Engineer: The target is ThiS, a small sulfur-carrier protein of thiamine biosynthesis, from Eubacteriales. Our binder is a nanobody, numbered sequentially along its chain.

Target: MEIILNGEKETVAGDTTVSGLLAGLELNPDIVTVSLNGRMLAREAFAASSLQPGDRVDIILFMGGGL

Starting nanobody: EVQLQASGGGLVQAGGSLRLSCAASGRTLSKMSTAWFRQAPGKEREFVTAINRKSGSTSYTDSVKGRFTISRDNAKNTVYLEMNSLKPEDTAVYYCATTIFSRLDRLANPDNYYYWGQGTQVTVSS

A model of the two together, with the target as the first chain:
Amino acid sequence: MEIILNGEKETVAGDTTVSGLLAGLELNPDIVTVSLNGRMLAREAFAASSLQPGDRVDIILFMGGGL
Amino acid sequence: EVQLQASGGGLVQAGGSLRLSCAASGRTLSKMSTAWFRQAPGKEREFVTAINRKSGSTSYTDSVKGRFTISRDNAKNTVYLEMNSLKPEDTAVYYCATTIFSRLDRLANPDNYYYWGQGTQVTVSS
Repeated sequence: MEIILNGEKETVAGDTTVSGLLAGLELNPDIVTVSLNGRMLAREAFAASSLQPGDRVDIILFMGGGL
Repeated sequence: EVQLQASGGGLVQAGGSLRLSCAASGRTLSKMSTAWFRQAPGKEREFVTAINRKSGSTSYTDSVKGRFTISRDNAKNTVYLEMNSLKPEDTAVYYCATTIFSRLDRLANPDNYYYWGQGTQVTVSS
């Protein structure tokens, strides 16, 4: 299925959760915040939040990214 | 465990060439956009170049266009920066960093980068 990840198309498996998306991108969930369709998603909900075709996912580094 | 290792720096005369390497462990660079930033003494870290994770499209800051080339070797899990026609103004510590952003206008902002390597010193003498 196709989603919009950080403003660009991304292809993921049809049963992908937010946790599965982060694992596939090799991102540590402890260093990011996730917005799903414009709503901030609690970290506790990552594993239960299934993605649908056309979902908009924004993954932002919550630690500021700089050094 | 993710580690980025920047290497290949050194002292070179103006007009010379160097190749920097950014090697990753615990992370697949073909799945990430990679950029080089540099920081001269007393200055803020500035964007040099990036290679996008999707299309492999590249972006360069104006002062390095035509002199620097970024490339990625997926088999070695390494990103390179080929630096030619070096100038004293290129003297800096060079850092590599990775992100999941793909749009080239997002890649120049250091705040968008998730992982950073330790720097490698490049010194260009006149």

What is the site like?

Analyst: Target L5, L25, L27, I31, V32, I59 and L61 form a hydrophobic patch, bordered by N6, N28 and the acidic E8, E10 and E26. Every structure and outcome here comes from computation, with nothing measured in an assay.

Engineer: Can the CDR3 mutant R103G out-bind the starting design, our baseline, in the predictions?

Analyst: No, it ties. The arginine lies against target E8 and hydrogen-bonds to it through its backbone. The glycine mutant has no reliable pose, so the tie is hard to interpret.

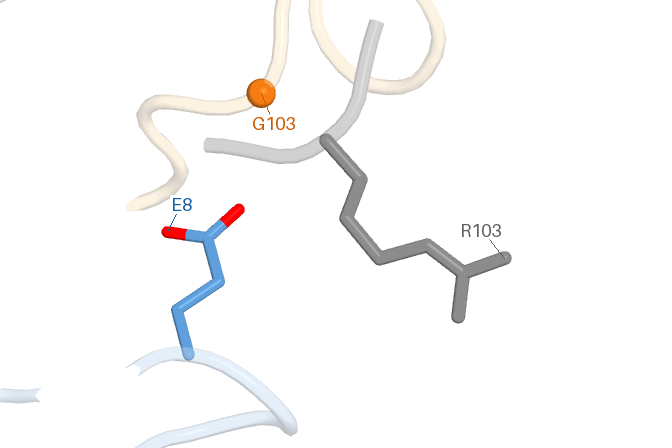
R103G near target E8, with the old side chain gray, the new one orange and target residues blue. Each close-up shows one of several predicted models, with close polar atoms joined by dashes; only those that persist from model to model count as bonds in the text.

Engineer: Would the model prefer D111G, also in CDR3?

Analyst: No, neither is predicted to bind better. Neither aspartate nor glycine keeps a steady contact with the target.

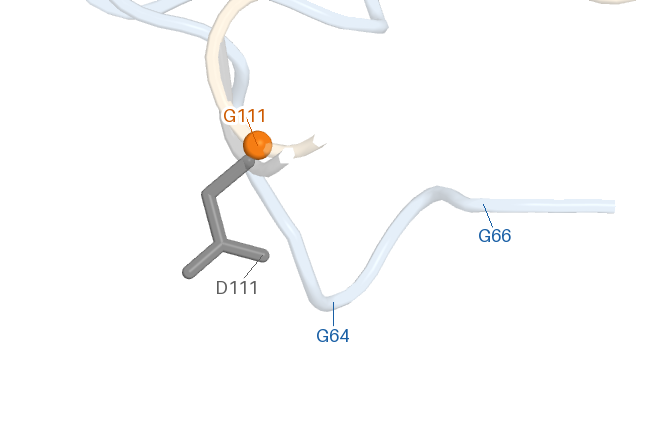
D111G with target G64 and G66.

Engineer: Suppose I claim D111A is a better predicted binder than the baseline. Do you agree?

Analyst: I disagree; it's about equal. Alanine makes no lasting contact either, so this position seems to matter little.

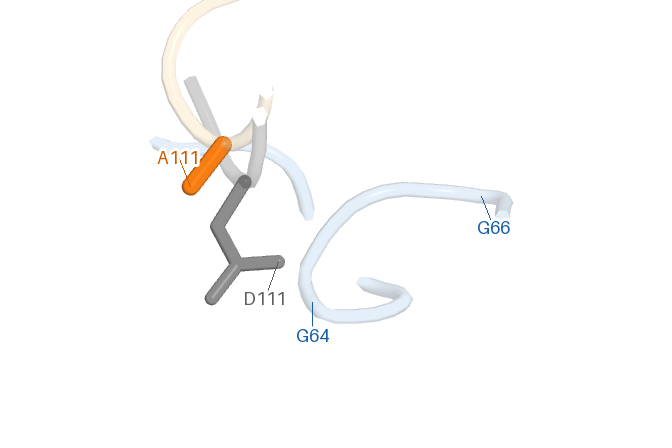
D111A with target G64 and G66.

Engineer: True or false: I100F/F101I/S102K/R103T, in CDR3, changes predicted binding very little.

Analyst: False; it improves, and this becomes the baseline. F100 keeps the isoleucine's contacts with target L5, L25, L27 and I59 and adds N6, while residue 101 shifts from target N6 to E8. Where serine only grazed E8, K102 packs and hydrogen-bonds there, bonds to the target's K9 backbone and forms a salt bridge with E10. T103 keeps the backbone bond to E8 and adds one from its hydroxyl.

Elsewhere, binder R106 gains a salt bridge to E8 and a bond to the N6 backbone, while binder K54 lets go of E8, K9 and E10. Lysine and hydroxyl groups suit this acidic edge, but no single edit can take the credit.

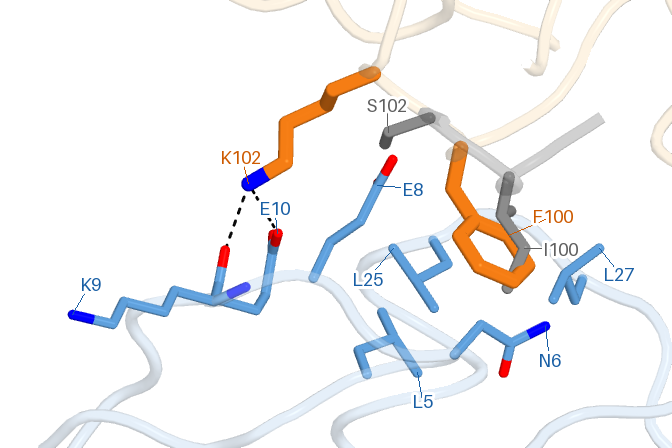
I100F and S102K with target L5, N6, E8, K9, E10, L25 and L27.

Engineer: Does R27Q, in CDR1, gain or lose predicted affinity?

Analyst: It gains, and we carry it forward. Arginine has packing, a salt bridge and a hydrogen bond with target E26, which glutamine hardly reaches. The contacts don't explain the gain.

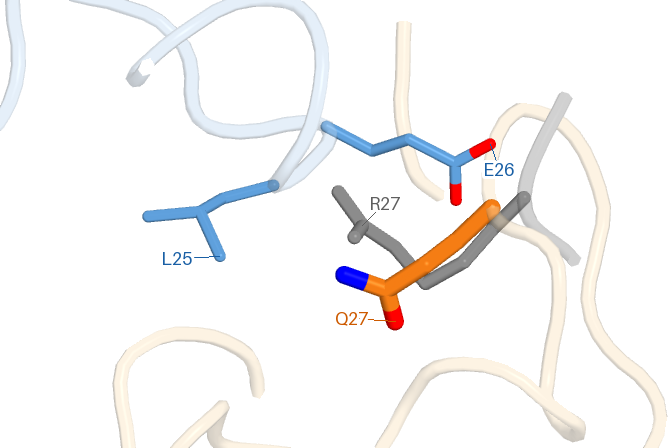
R27Q with target L25 and E26.

Engineer: What happens if we go with T28L, next door?

Analyst: Predicted binding gets much weaker. Threonine hydrogen-bonds to target E26 through both backbone and side chain. Leucine keeps the backbone bond but puts a hydrocarbon against the glutamate, probably a poor trade for the hydroxyl.

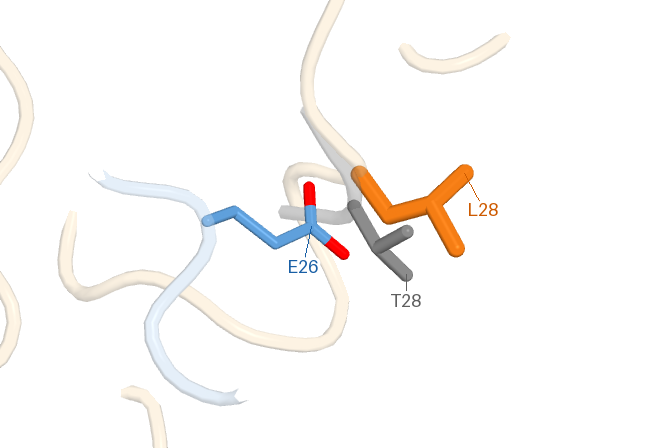
T28L with target E26.

Engineer: Can F100A/Y113F/Y114W/Y115N, all in CDR3, beat the baseline?

Analyst: No, it falls far short in the prediction, with no dependable pose. In the baseline, F100 covers the hydrophobic patch and Y113 just brushes target L61. Y114 rests on target L27, V32, I59 and L61, and Y115 on L27 and I31. Disrupted aromatic packing is a plausible cause, though the edits can't be separated.

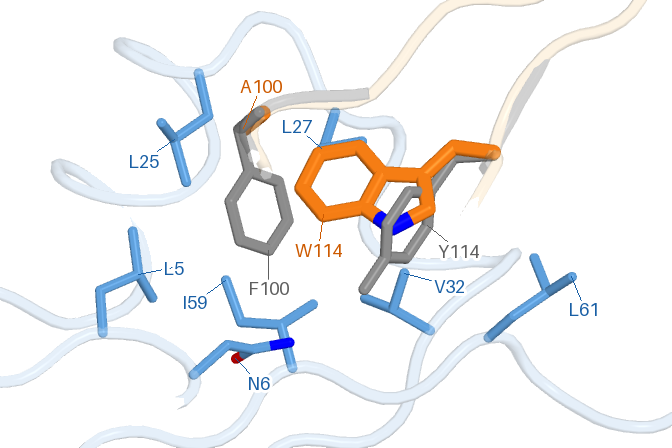
Y114W and F100A, overlaid on the baseline pose, with target L5, N6, L25, L27, V32, I59 and L61.

Engineer: Would T28S/F100V be preferred for engaging the target?

Analyst: No, the baseline is predicted to bind far better. Serine preserves threonine's bonds to target E26. Valine keeps target L25 and L27 but loses L5, N6 and I59, although binder I101 picks up N6. That points toward the smaller residue at 100, without isolating it.

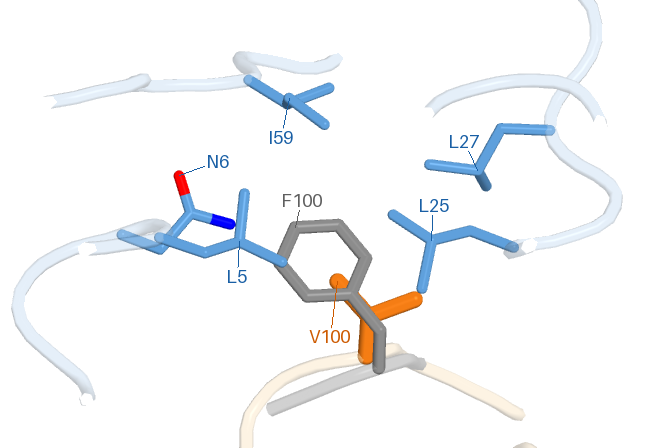
F100V with target L5, N6, L25, L27 and I59.

Engineer: My claim is that T34V, in CDR1, improves predicted binding. Agree or disagree?

Analyst: I agree, and it joins the baseline. Neither residue holds a contact with the target. Swapping a hydroxyl for a methyl might help the nanobody's own packing, but that is conjecture.

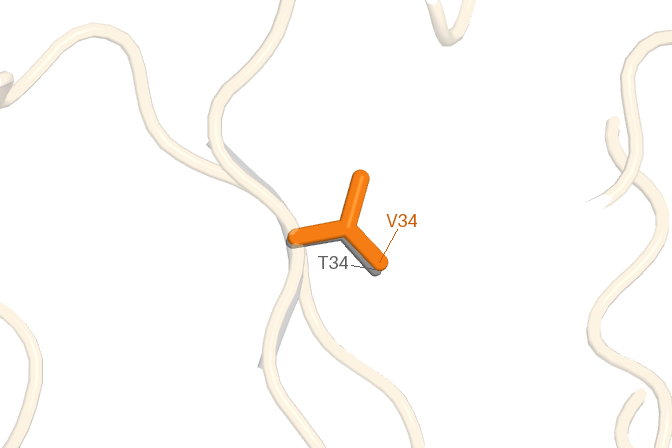
T34V, with no target residue close enough to draw.

Engineer: True or false: K31E/R53D makes little difference to predicted binding.

Analyst: False; it deteriorates sharply, and the pose becomes uncertain. K31, in CDR1, lightly touches target E26, and R53, in CDR2, forms a salt bridge with target E10. Both edits would face a glutamate with a negative charge, so repulsion is likely.

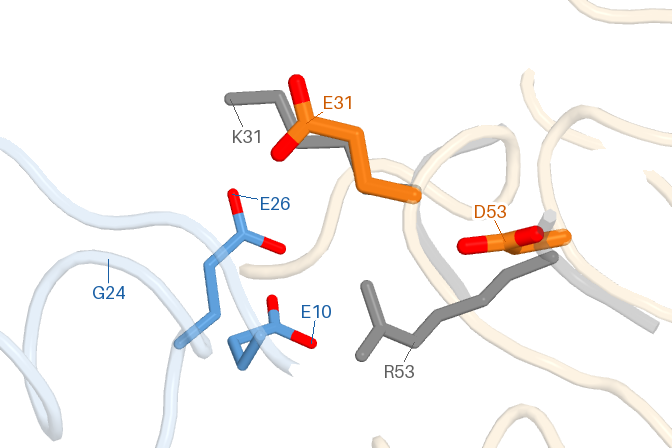
K31E and R53D, overlaid on the baseline pose, with target E10, G24 and E26.

Engineer: Does Y114G lose or gain affinity in the model?

Analyst: It loses a great deal. Besides its hydrophobic contacts, tyrosine hydrogen-bonds to target N6 and the I59 backbone. Glycine merely skims target L61 and M63. Binder Y115 also slips off L27 and I31, and I101 off E8, so the ring may brace the loop as well.

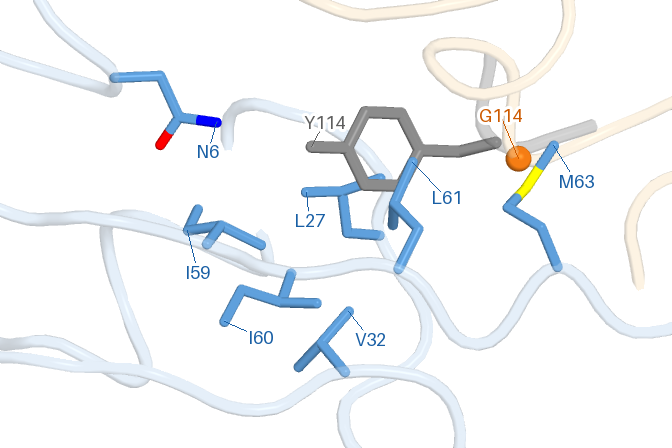
Y114G with target N6, L27, V32, I59, I60, L61 and M63.

Engineer: What happens with I101F/R106Y in CDR3?

Analyst: Computed binding weakens greatly. Residue 101 moves from target E8 to N6. Tyrosine at 106 leans on E8 but lacks arginine's salt bridge and its bond to the N6 backbone. Binder Y114 also loses target N6, L27 and V32. The missing charge could matter, but either edit may be responsible.

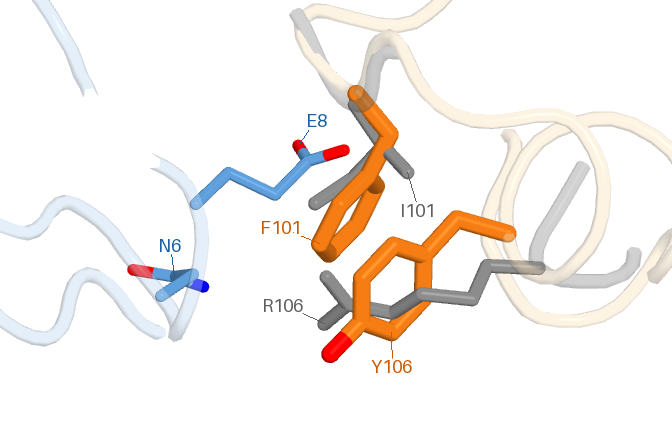
R106Y and I101F with target N6 and E8.

Engineer: Can Y114W alone out-bind the baseline?

Analyst: No, it is predicted to fall well short. Tryptophan retains target L27, I59 and L61 but loses V32 and tyrosine's hydrogen bonds. Binder F100 loses target I59, and Y115 loses N28 and I31. The larger ring probably displaces its neighbours.

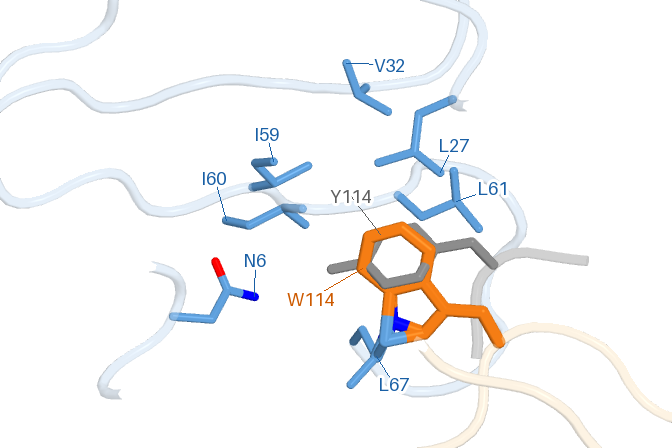
Y114W with target N6, L27, V32, I59, I60, L61 and L67.

Engineer: Would the model favor T28I/R53K/R106N/Y115F?

Analyst: No, it strongly favors the baseline and can't place this mutant with confidence. The edits remove the hydroxyl that bonds to target E26, alter the partner of E10 and take away the charge facing E8. They also change the tyrosine that bonds to the target's N28 backbone. Any of these could contribute.

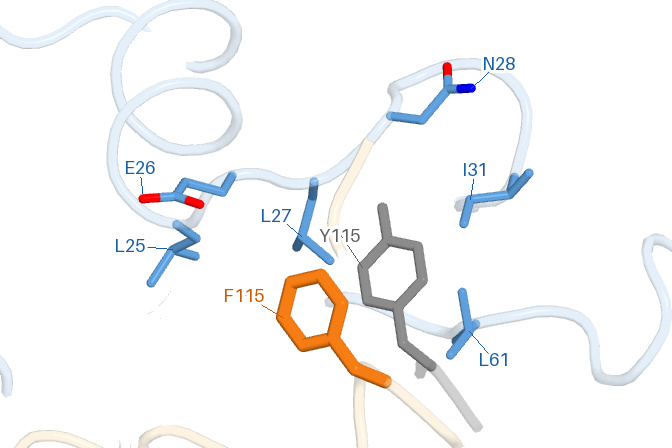
Y115F with target L25, E26, L27, N28, I31 and L61.

Engineer: Say I claim T28K is the better predicted binder. Do you agree?

Analyst: I disagree; it's far worse. Lysine might seem to suit target E26, but it forms no salt bridge and keeps only the backbone bond. Binder I101 also leaves target E8. As with leucine, losing the short hydroxyl side chain seems costly.

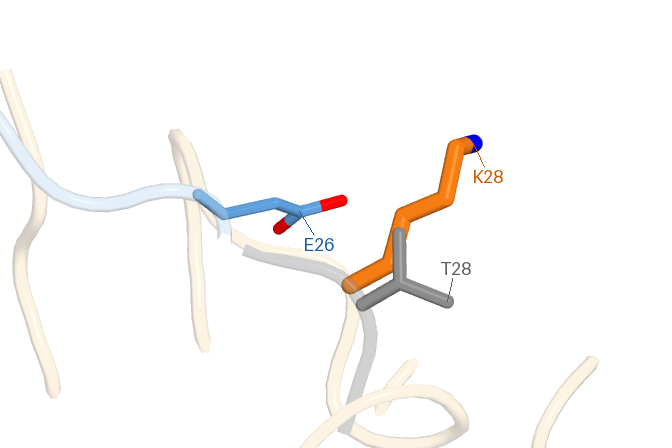
T28K with target E26.

Engineer: True or false: N52S/Y114F leaves predicted binding much as it is.

Analyst: False; it improves, making this the baseline. Position 52, in CDR2, has no steady contact before or after. F114 gives up the hydrogen bonds to target N6 and I59, keeps L27, V32, I59 and L61, and adds I60. Ring fit seems to matter more than those bonds, though N52S may contribute to the gain.

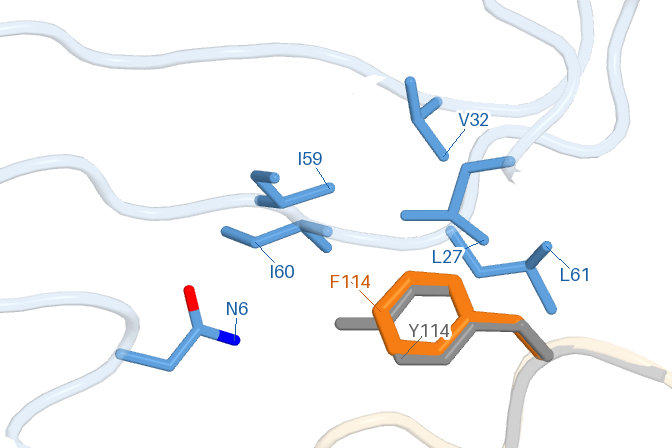
Y114F with target N6, L27, V32, I59, I60 and L61.

Engineer: Does R53K by itself gain or lose predicted affinity?

Analyst: Neither, so arginine stays. Its salt bridge with target E10 dwindles to a glancing contact. That bridge appears dispensable, at least while the position remains positive.

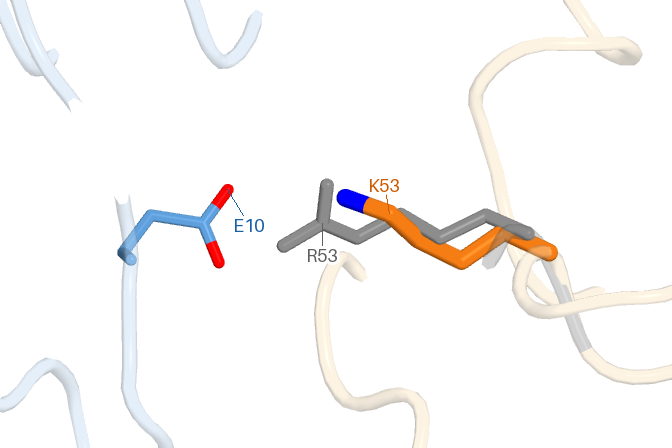
R53K with target E10.

Engineer: What happens if we use F114V?

Analyst: Predicted binding drops steeply, with no trustworthy pose. Valine is hydrophobic but presumably too short to span target L27, V32, I59, I60 and L61 as the ring does.

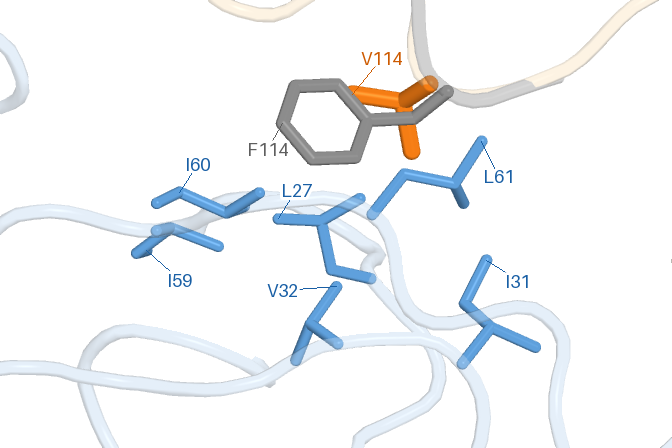
F114V, overlaid on the baseline pose, with target L27, I31, V32, I59, I60 and L61.

Engineer: Can K31R/T103L/F114P/Y115N outdo the baseline?

Analyst: No, it is predicted to bind far worse, and its pose is unresolved. The edits alter the lysine now salt-bridged to target E26, remove the hydroxyl bonded to E8 and strip two rings from the hydrophobic patch. Losing the rings fits the earlier results at 114, but the blame can't be divided.

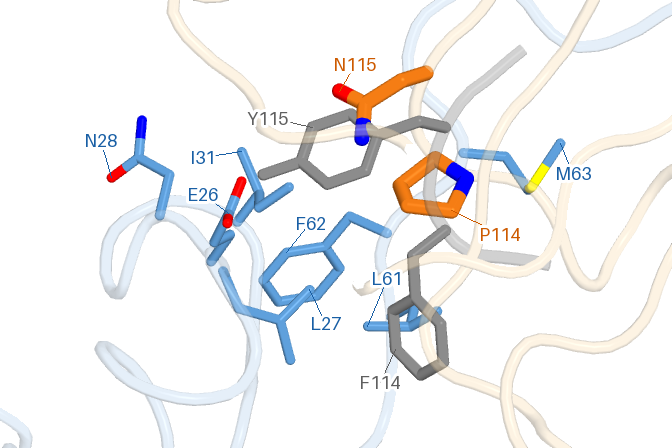
F114P and Y115N with target E26, L27, N28, I31, L61, F62 and M63.

Engineer: Which design comes out best overall?

Analyst: The one carrying R27Q/T34V/N52S/I100F/F101I/S102K/R103T/Y114F. It is predicted to bind far better than the start, with a confidently modelled interface.

Its sequence: EVQLQASGGGLVQAGGSLRLSCAASGQTLSKMSVAWFRQAPGKEREFVTAISRKSGSTSYTDSVKGRFTISRDNAKNTVYLEMNSLKPEDTAVYYCATTFIKTLDRLANPDNYFYWGQGTQVTVSS

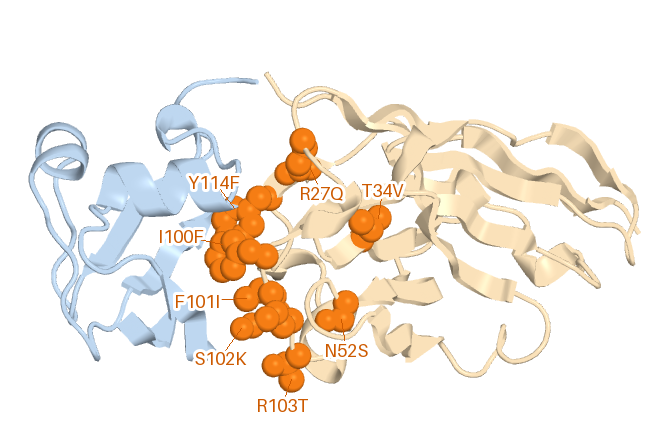
The final complex, with the target pale blue, the binder pale orange and side chains that differ from the start as orange spheres.

Engineer: So what does this target want from a binder?

Analyst: The predictions favor aromatic rings on its hydrophobic patch, supplied by binder F100, F114 and Y115. Position 114 is the best tested: phenylalanine or tyrosine suits it, while glycine, valine and tryptophan fare badly.

Around the patch, they favor hydrogen-bond donors and positive charges. Binder T28 and K31 meet target E26, while K102, T103, R106 and R53 serve target E8 and E10, with I101 packed alongside. Apart from T28 and R53, support for these comes from contacts and combined edits. Glutamine at 27 and valine at 34 are also favored, for reasons the contacts don't reveal.

The predictions argue against long side chains without a hydroxyl at 28, acidic residues facing the target's glutamates, and shrinking the rings that cover the patch.